Scientist: The target is bifunctional 4-hydroxy-2-oxoglutarate aldolase/2-dehydro-3-deoxy-phosphogluconate aldolase from Alteromonadaceae: MYGIRNLLKGAPILPIVQADTVEQALAVAEAVKNSGLKNIEVVRRTAVAADAVTAIRQKFPELVVGMGTILTTSQIAEAKAAGSQFIVTPTVSPTLLQALVEAELPFIPGTANAADILMAAEFGVKELKFFPAHLNGGAPMLKALSSIFQNIVFCPTGGVTQQNMTEYLALPNVFAVGGSWMLPTEMVKAGNWQGLTDLCAQALSAFDNEAAA

The starting design is a 94-residue minibinder: DDDDEAELEVTLKNRGKLRVHYSPKGISLFSLNREDYKIYAFASKDGLKIILSVKKNGEWLMDFFWIPREKLSEENKFPFNGDPDYTLIVKRIK

Here is the predicted structure of the unmutated complex.
Amino acid sequence: MYGIRNLLKGAPILPIVQADTVEQALAVAEAVKNSGLKNIEVVRRTAVAADAVTAIRQKFPELVVGMGTILTTSQIAEAKAAGSQFIVTPTVSPTLLQALVEAELPFIPGTANAADILMAAEFGVKELKFFPAHLNGGAPMLKALSSIFQNIVFCPTGGVTQQNMTEYLALPNVFAVGGSWMLPTEMVKAGNWQGLTDLCAQALSAFDNEAAA
Amino acid sequence: DDDDEAELEVTLKNRGKLRVHYSPKGISLFSLNREDYKIYAFASKDGLKIILSVKKNGEWLMDFFWIPREKLSEENKFPFNGDPDYTLIVKRIK
């Protein structure tokens, strides 16, 4: 079983989408693909989430597609049946962590504090979501955690913006940032797919390509 | 003055090089993407983080390297997953 970082090939940005229809999800996934981003997380917050994952997997096999907002064993099964390549949870419990391990898919469990982090670590999990990041101390909290949990790396999610993403990414214990700042709800609803591609490309433009030598 | 600024060269042995301008005054991100490897460099006042991904025998593997600011004046060598054919080398060139 490959870990989540190997599945994502070290990609530093994880775009997150909530879609009201499968057609909308496919259009967002195409915008993400066209921007150069390689991953997408579909949140289980609408009735179409599972069908959206299945459709994206079929139409855009080059994208790595996961399902988020998973809270129960039955929702893990739903995500797996939809063809999700990874699973994301907003929080942890011993029951949820055990079920994630047994599912044999890569996953990123959500943690908000040291107790959550220790719980996940006791299951041998070393790649965690820090969520909601901005409400739980943000980059300063993650920096403090690096001295305590030296072999744990995080994907901060919640309140990430084009402006603050670099602060998170510069931390020694951050492997990626997650969020939807590049996929604003009003653009998705308006069908402004080129605008979404541009915002996704802007997120990638934070990196100087080839060191601009 | 900007005495603590540096030009760093991040080399994946036998593959390619990424030039990194290091400044303790801000955060800078750099990347080099190729068909069979990817280097991401994250420079801040605290040091340099590197995420290296390499496609070996059809599978992508990744490794994660941290160089504290005080060690950036030295040459730093990291074997990727213990393989010296994929050694990551970071050195100051200016």

How does it sit?

Colleague: Its strands lie against target helices and loops, covering the region from Tyr2 to Pro12 and a patch from Thr166 to Phe175. Its third strand forms backbone hydrogen bonds with target Asp208 and Glu210. All structures and outcomes here are computed predictions, not laboratory measurements. Each design is built on and compared with the best so far, called the reference.

Scientist: What does changing binder aspartate 46 to glutamate do?

Colleague: Predicted affinity is lower. This loop residue keeps its salt bridge to target Lys143 and now also rests against it, while binder Glu59 loses target Tyr2. The longer side chain may fit less comfortably despite its matching charge.

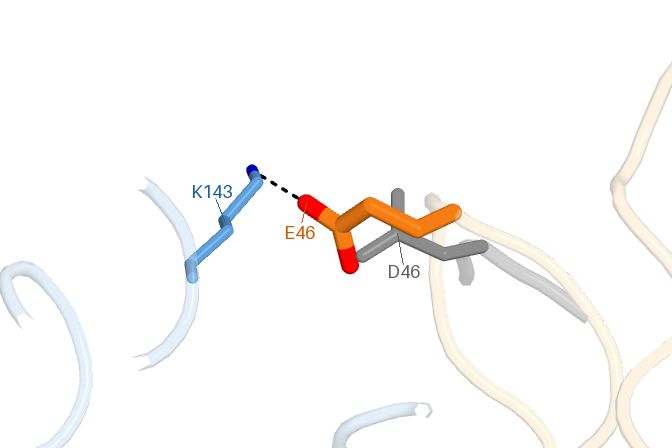
Aspartate 46 to glutamate beside target Lys143, with the old side chain gray, the new one orange and target residues blue. These views use one predicted model apiece and draw its polar contacts as dashes; the description keeps to bonds found in a majority of the models.

Scientist: And isoleucine 27 to lysine?

Colleague: It is predicted to bind worse. From its loop, the isoleucine lies against target Thr166, Glu167 and Ala170, whereas lysine only grazes Glu167. Contacts shift elsewhere too, but an opposite charge seems a poor substitute for that packing.

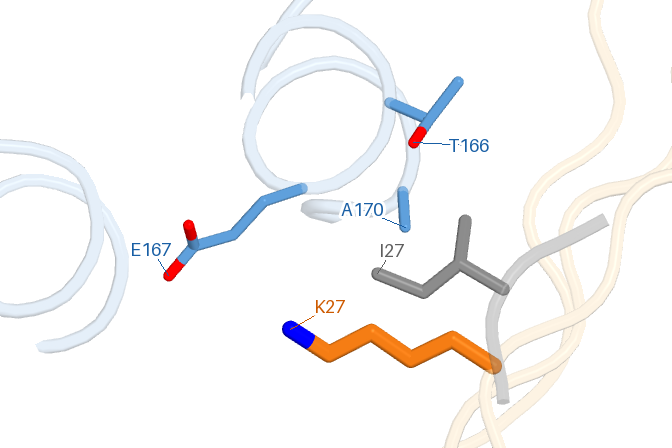
Isoleucine 27 to lysine, with target Thr166, Glu167 and Ala170.

Scientist: What about phenylalanine 42 to alanine?

Colleague: Computed binding is about the same, so the reference stays. This fourth-strand position trades target Leu169 and Phe207 for Ala170. Binder Leu29 picks up target Leu169, which may offset the missing ring.

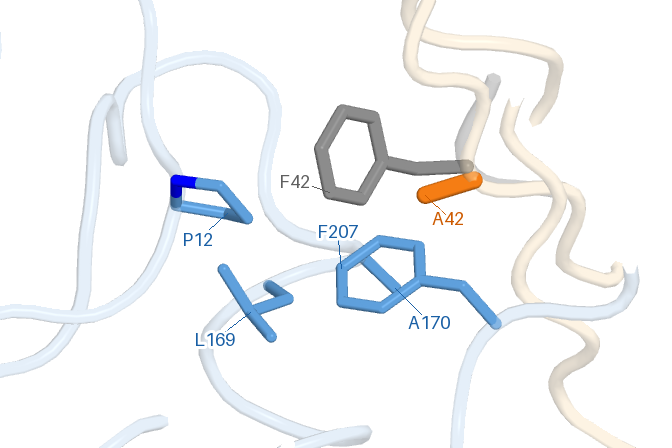
Phenylalanine 42 to alanine, with target Pro12, Leu169, Ala170 and Phe207.

Scientist: How does aspartate 46 to serine fare?

Colleague: It is predicted to destabilize the complex. The salt bridge to target Lys143 gives way to a faint contact, although binder Lys45 no longer sits near that like charge. Together with the glutamate design, this suggests that both charge and length matter.

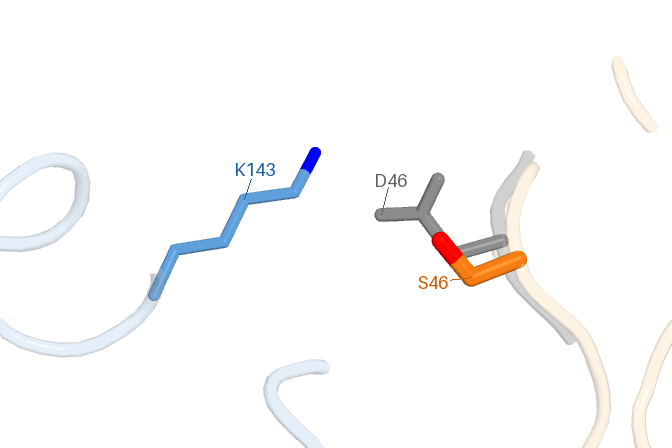
Aspartate 46 to serine, with target Lys143.

Scientist: And isoleucine 27 to glutamine?

Colleague: Computed binding goes down. Glutamine merely brushes target Thr166 and Glu167 and loses Ala170, and binder Glu59 again leaves target Tyr2. Both polar replacements loosen the fit, so this helix surface probably prefers a compact hydrophobic partner.

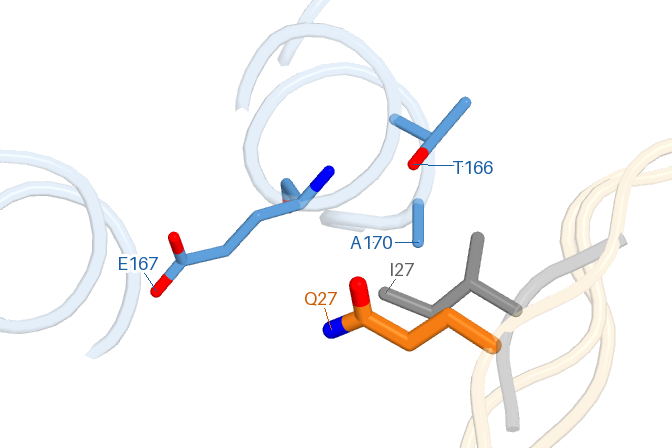
Isoleucine 27 to glutamine, with target Thr166, Glu167 and Ala170.

Scientist: Suppose leucine 29 to phenylalanine, asparagine 33 to histidine and isoleucine 51 to arginine come together?

Colleague: Predicted affinity is far lower, and the binder cannot be placed reliably. In the reference, binder Leu29 meets target Thr166, Ala206 and Phe207, binder Ile51 meets target Phe175, and binder Asn33 has no steady partner. Added bulk or charge could disrupt those largely nonpolar contacts, but no single replacement can be blamed.

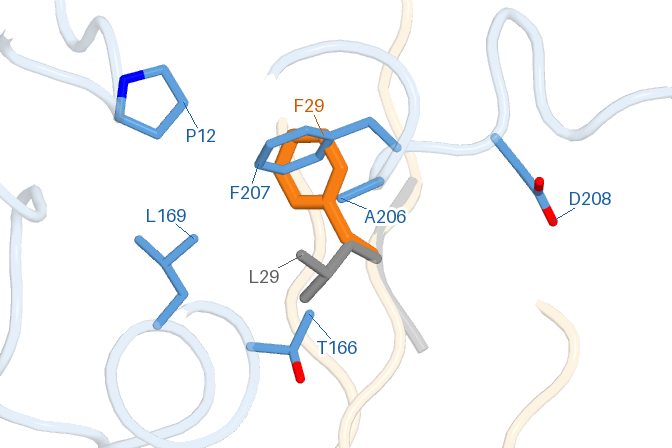
Leucine 29 to phenylalanine, laid onto the earlier design's pose, with target Pro12, Thr166, Leu169, Ala206, Phe207 and Asp208.

Scientist: What of phenylalanine 30 to asparagine, glutamate 59 to arginine and methionine 62 to aspartate?

Colleague: That design is predicted to bind far worse, and its position on the target is uncertain. Beforehand, the phenylalanine touches target Asp208, the glutamate hydrogen-bonds to target Tyr2, and the methionine lies along target Arg5 and Asn6. Losing hydrophobic side chains from two strands may contribute, though the effects cannot be separated.

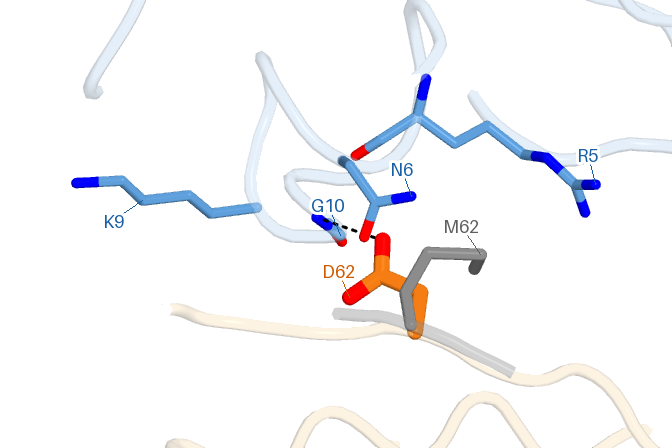
Methionine 62 to aspartate, with target Arg5, Asn6, Lys9 and Gly10.

Scientist: And leucine 61 to phenylalanine?

Colleague: It is predicted to stabilize the complex, and this design becomes the reference. Either side chain on the sixth strand only skims target Asn6, so local contact doesn't explain it. Elsewhere, binder Ser31 and Asn33 gain hydrogen bonds to the backbone of target Asn209 and Phe207, respectively, and binder Phe42 reaches target Thr166. The binder may seat better overall, even though its Glu59 loses target Tyr2.

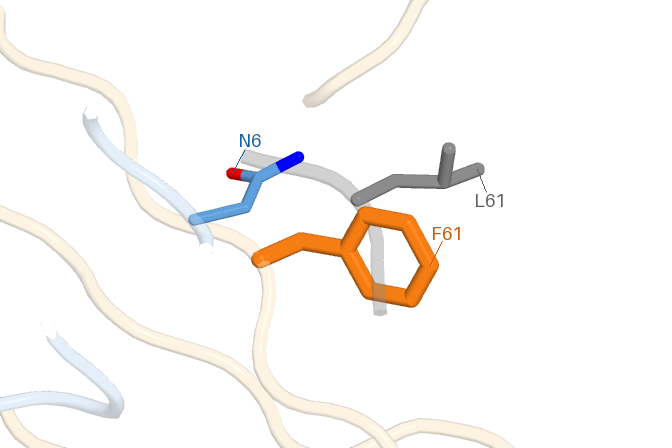
Leucine 61 to phenylalanine, with target Asn6.

Scientist: What does phenylalanine 42 to leucine do?

Colleague: Computed binding goes down sharply. Leucine keeps target Leu169 and Ala170 but loses Thr166 and Phe207, and binder Ile51 leaves target Pro12. Since alanine is tolerated in the starting design, losing the ring is an incomplete explanation; shape and surroundings may matter.

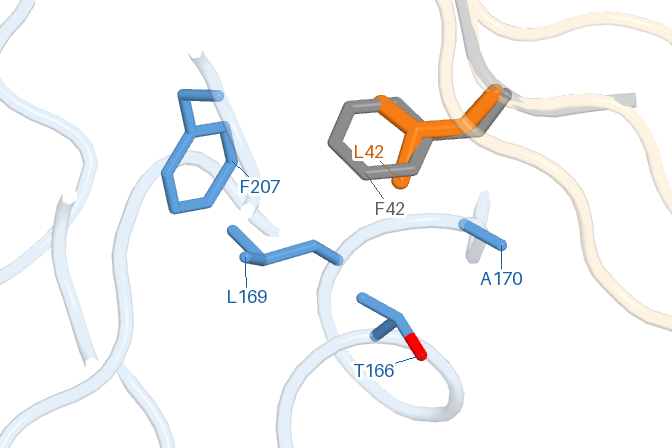
Phenylalanine 42 to leucine, with target Thr166, Leu169, Ala170 and Phe207.

Scientist: How about leucine 32 to valine?

Colleague: Predicted affinity is lower. A light touch on target Glu210 disappears, as do the hydrogen bonds from binder Asn33 and Met62 to target Phe207 and Asn6. Binder Ile51 also leaves target Pro12. The shorter side chain may shift how the third strand sits.

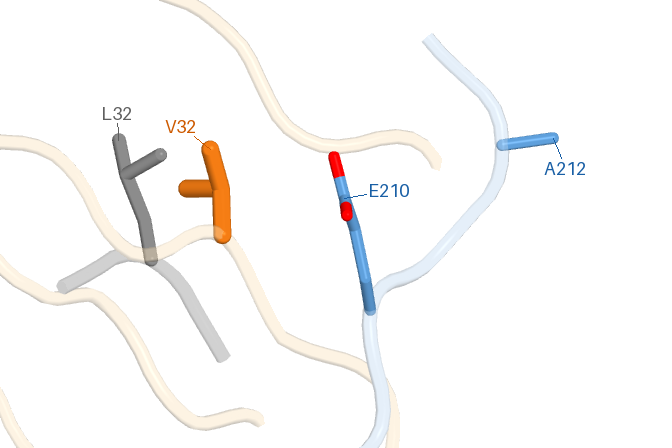
Leucine 32 to valine, with target Glu210 and Ala212.

Scientist: And arginine 34 to aspartate, lysine 45 to arginine and phenylalanine 64 to tyrosine?

Colleague: Together they are predicted to destabilize the complex greatly. Position 34 loses its salt bridge to target Glu210, while position 45 stays positive beside target Lys143. Tyrosine keeps target Val153 but loses Arg5 and Phe175. Both the charge reversal and the reduced packing are plausible causes.

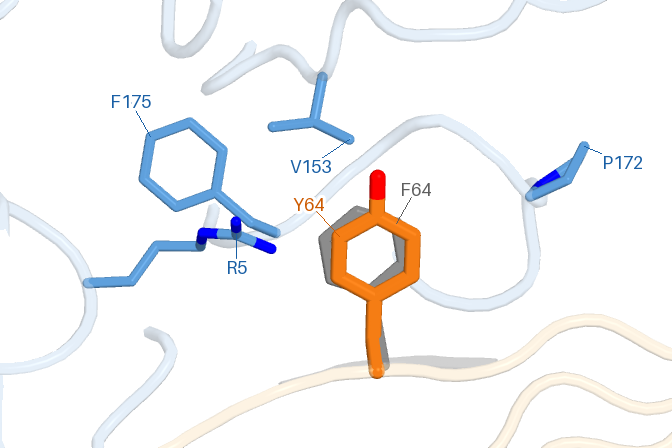
Phenylalanine 64 to tyrosine, with target Arg5, Val153, Pro172 and Phe175.

Scientist: What about tyrosine 40 to phenylalanine, phenylalanine 42 to isoleucine and isoleucine 51 to glutamate?

Colleague: This design is predicted to bind much worse. Position 40 still meets target Phe207, but position 42 retains only target Leu169 and Ala170. On the fifth strand, glutamate leaves target Pro12 and scarcely reaches Gly10. A charge may be costly at that nonpolar spot, though it isn't tested alone.

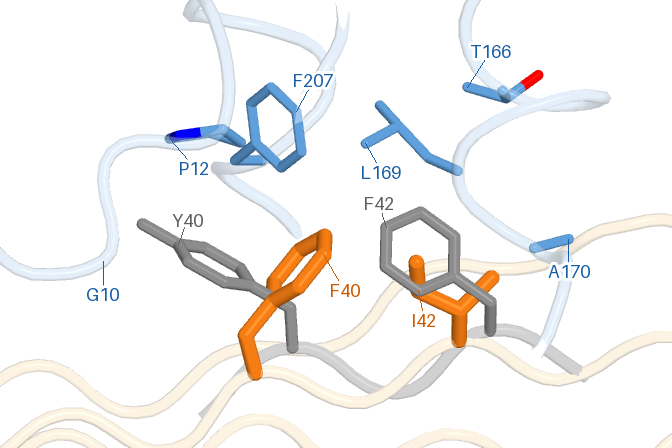
Phenylalanine 42 to isoleucine and tyrosine 40 to phenylalanine, with target Gly10, Pro12, Thr166, Leu169, Ala170 and Phe207.

Scientist: And glutamate 9 to arginine, leucine 29 to isoleucine and tyrosine 40 to tryptophan?

Colleague: Predicted affinity is far lower. Binder position 9 has no steady target contact either way. Isoleucine trades target Phe207 for Thr166 and Ala206, while tryptophan stays against Phe207 and hydrogen-bonds to its backbone. Binder Asn33 loses its own bond there, and binder Phe42 and Lys49 lose some packing, so the new shapes may displace their neighbours.

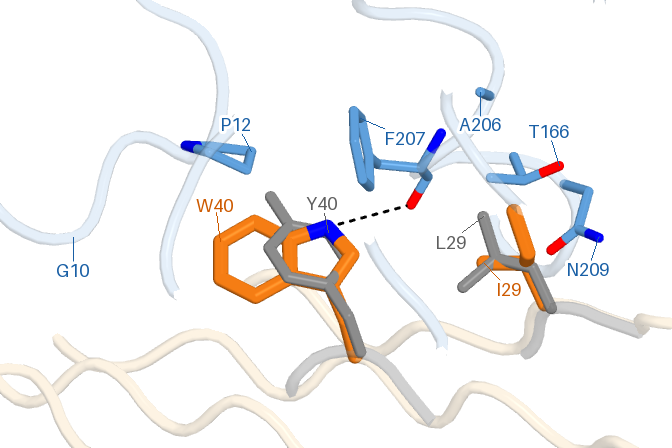
Tyrosine 40 to tryptophan and leucine 29 to isoleucine, with target Gly10, Pro12, Thr166, Ala206, Phe207 and Asn209.

Scientist: How does alanine 6 to phenylalanine fare?

Colleague: Computed binding goes up, making this the reference. Neither residue on the first strand steadily touches the target, though binder Lys38 now meets target Gly10. The effect is presumably indirect, and the contacts leave it largely unexplained.

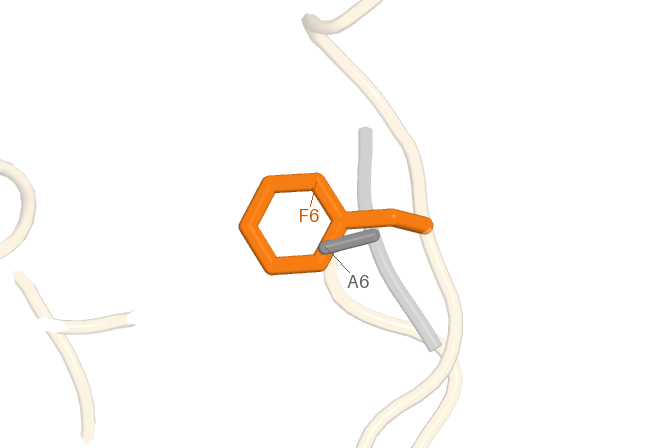
Alanine 6 to phenylalanine, with no target residue close enough to draw.

Scientist: What of tyrosine 40 to arginine, phenylalanine 42 to leucine and phenylalanine 64 to leucine?

Colleague: Predicted affinity is higher, and all three are kept. Arginine gives up target Pro12 but stays against Phe207, hydrogen-bonds to the backbone of Gly10 and Phe207, and forms a salt bridge with Asp208. Binder Leu42 loses target Phe207 but holds Thr166, Leu169 and Ala170. Binder Leu64 loses target Arg5 but keeps Val153 and Phe175. Arginine's long, positive side chain suits backbone oxygens and an acid, which may explain why Leu42, harmful alone, is accommodated here. Still, the credit belongs to the combination.

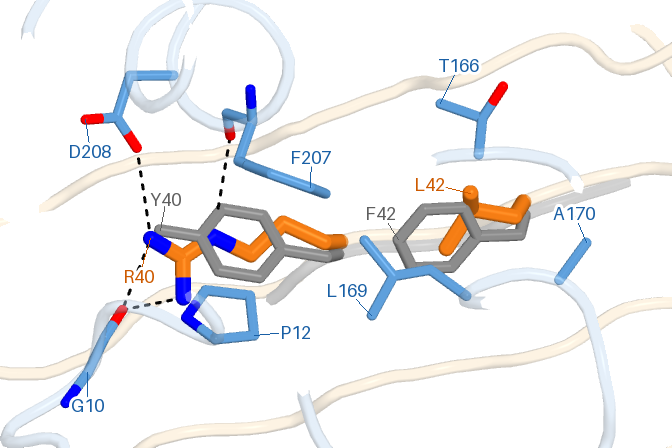
Tyrosine 40 to arginine and phenylalanine 42 to leucine, with target Gly10, Pro12, Thr166, Leu169, Ala170, Phe207 and Asp208.

Scientist: Which design is best overall?

Colleague: That one, carrying Phe6, Arg40, Leu42, Phe61 and Leu64, is predicted to bind far better than the start, with a confidently modelled interface. Its sequence is: DDDDEFELEVTLKNRGKLRVHYSPKGISLFSLNREDYKIRALASKDGLKIILSVKKNGEWFMDLFWIPREKLSEENKFPFNGDPDYTLIVKRIK

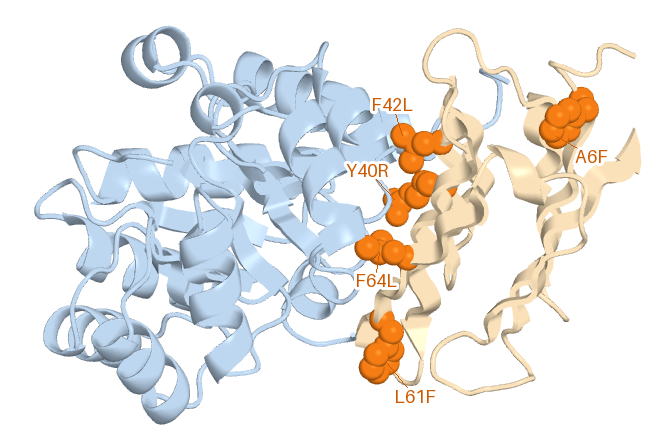
The final complex, with the target pale blue, the binder pale orange and side chains that differ from the start as orange spheres.

Scientist: So what does this target want from a binder?

Colleague: The predictions favor hydrophobic cover: binder Ile27 and Leu42 on the target helix around Ala170, binder Leu29 on target Phe207, and binder Ile51, Met62 and Leu64 across target Pro12, Val153 and Phe175. They also favor phenylalanine at binder positions 6 and 61, perhaps indirectly.

The favored polar contacts pair binder Asp46 with target Lys143, binder Arg34 with target Glu210, and binder Arg40 with target Asp208, while binder Ser31 and Lys49 hydrogen-bond to the target backbone. Binder Arg40, Leu42 and Leu64 are supported only as a set.

On the binder, the predictions argue against long polar residues at 27, glutamate or serine at 46, valine at 32 and leucine at 42 by itself. Charges at 51 or 62 and an acid at 34 also look risky, though that evidence comes only from combined replacements.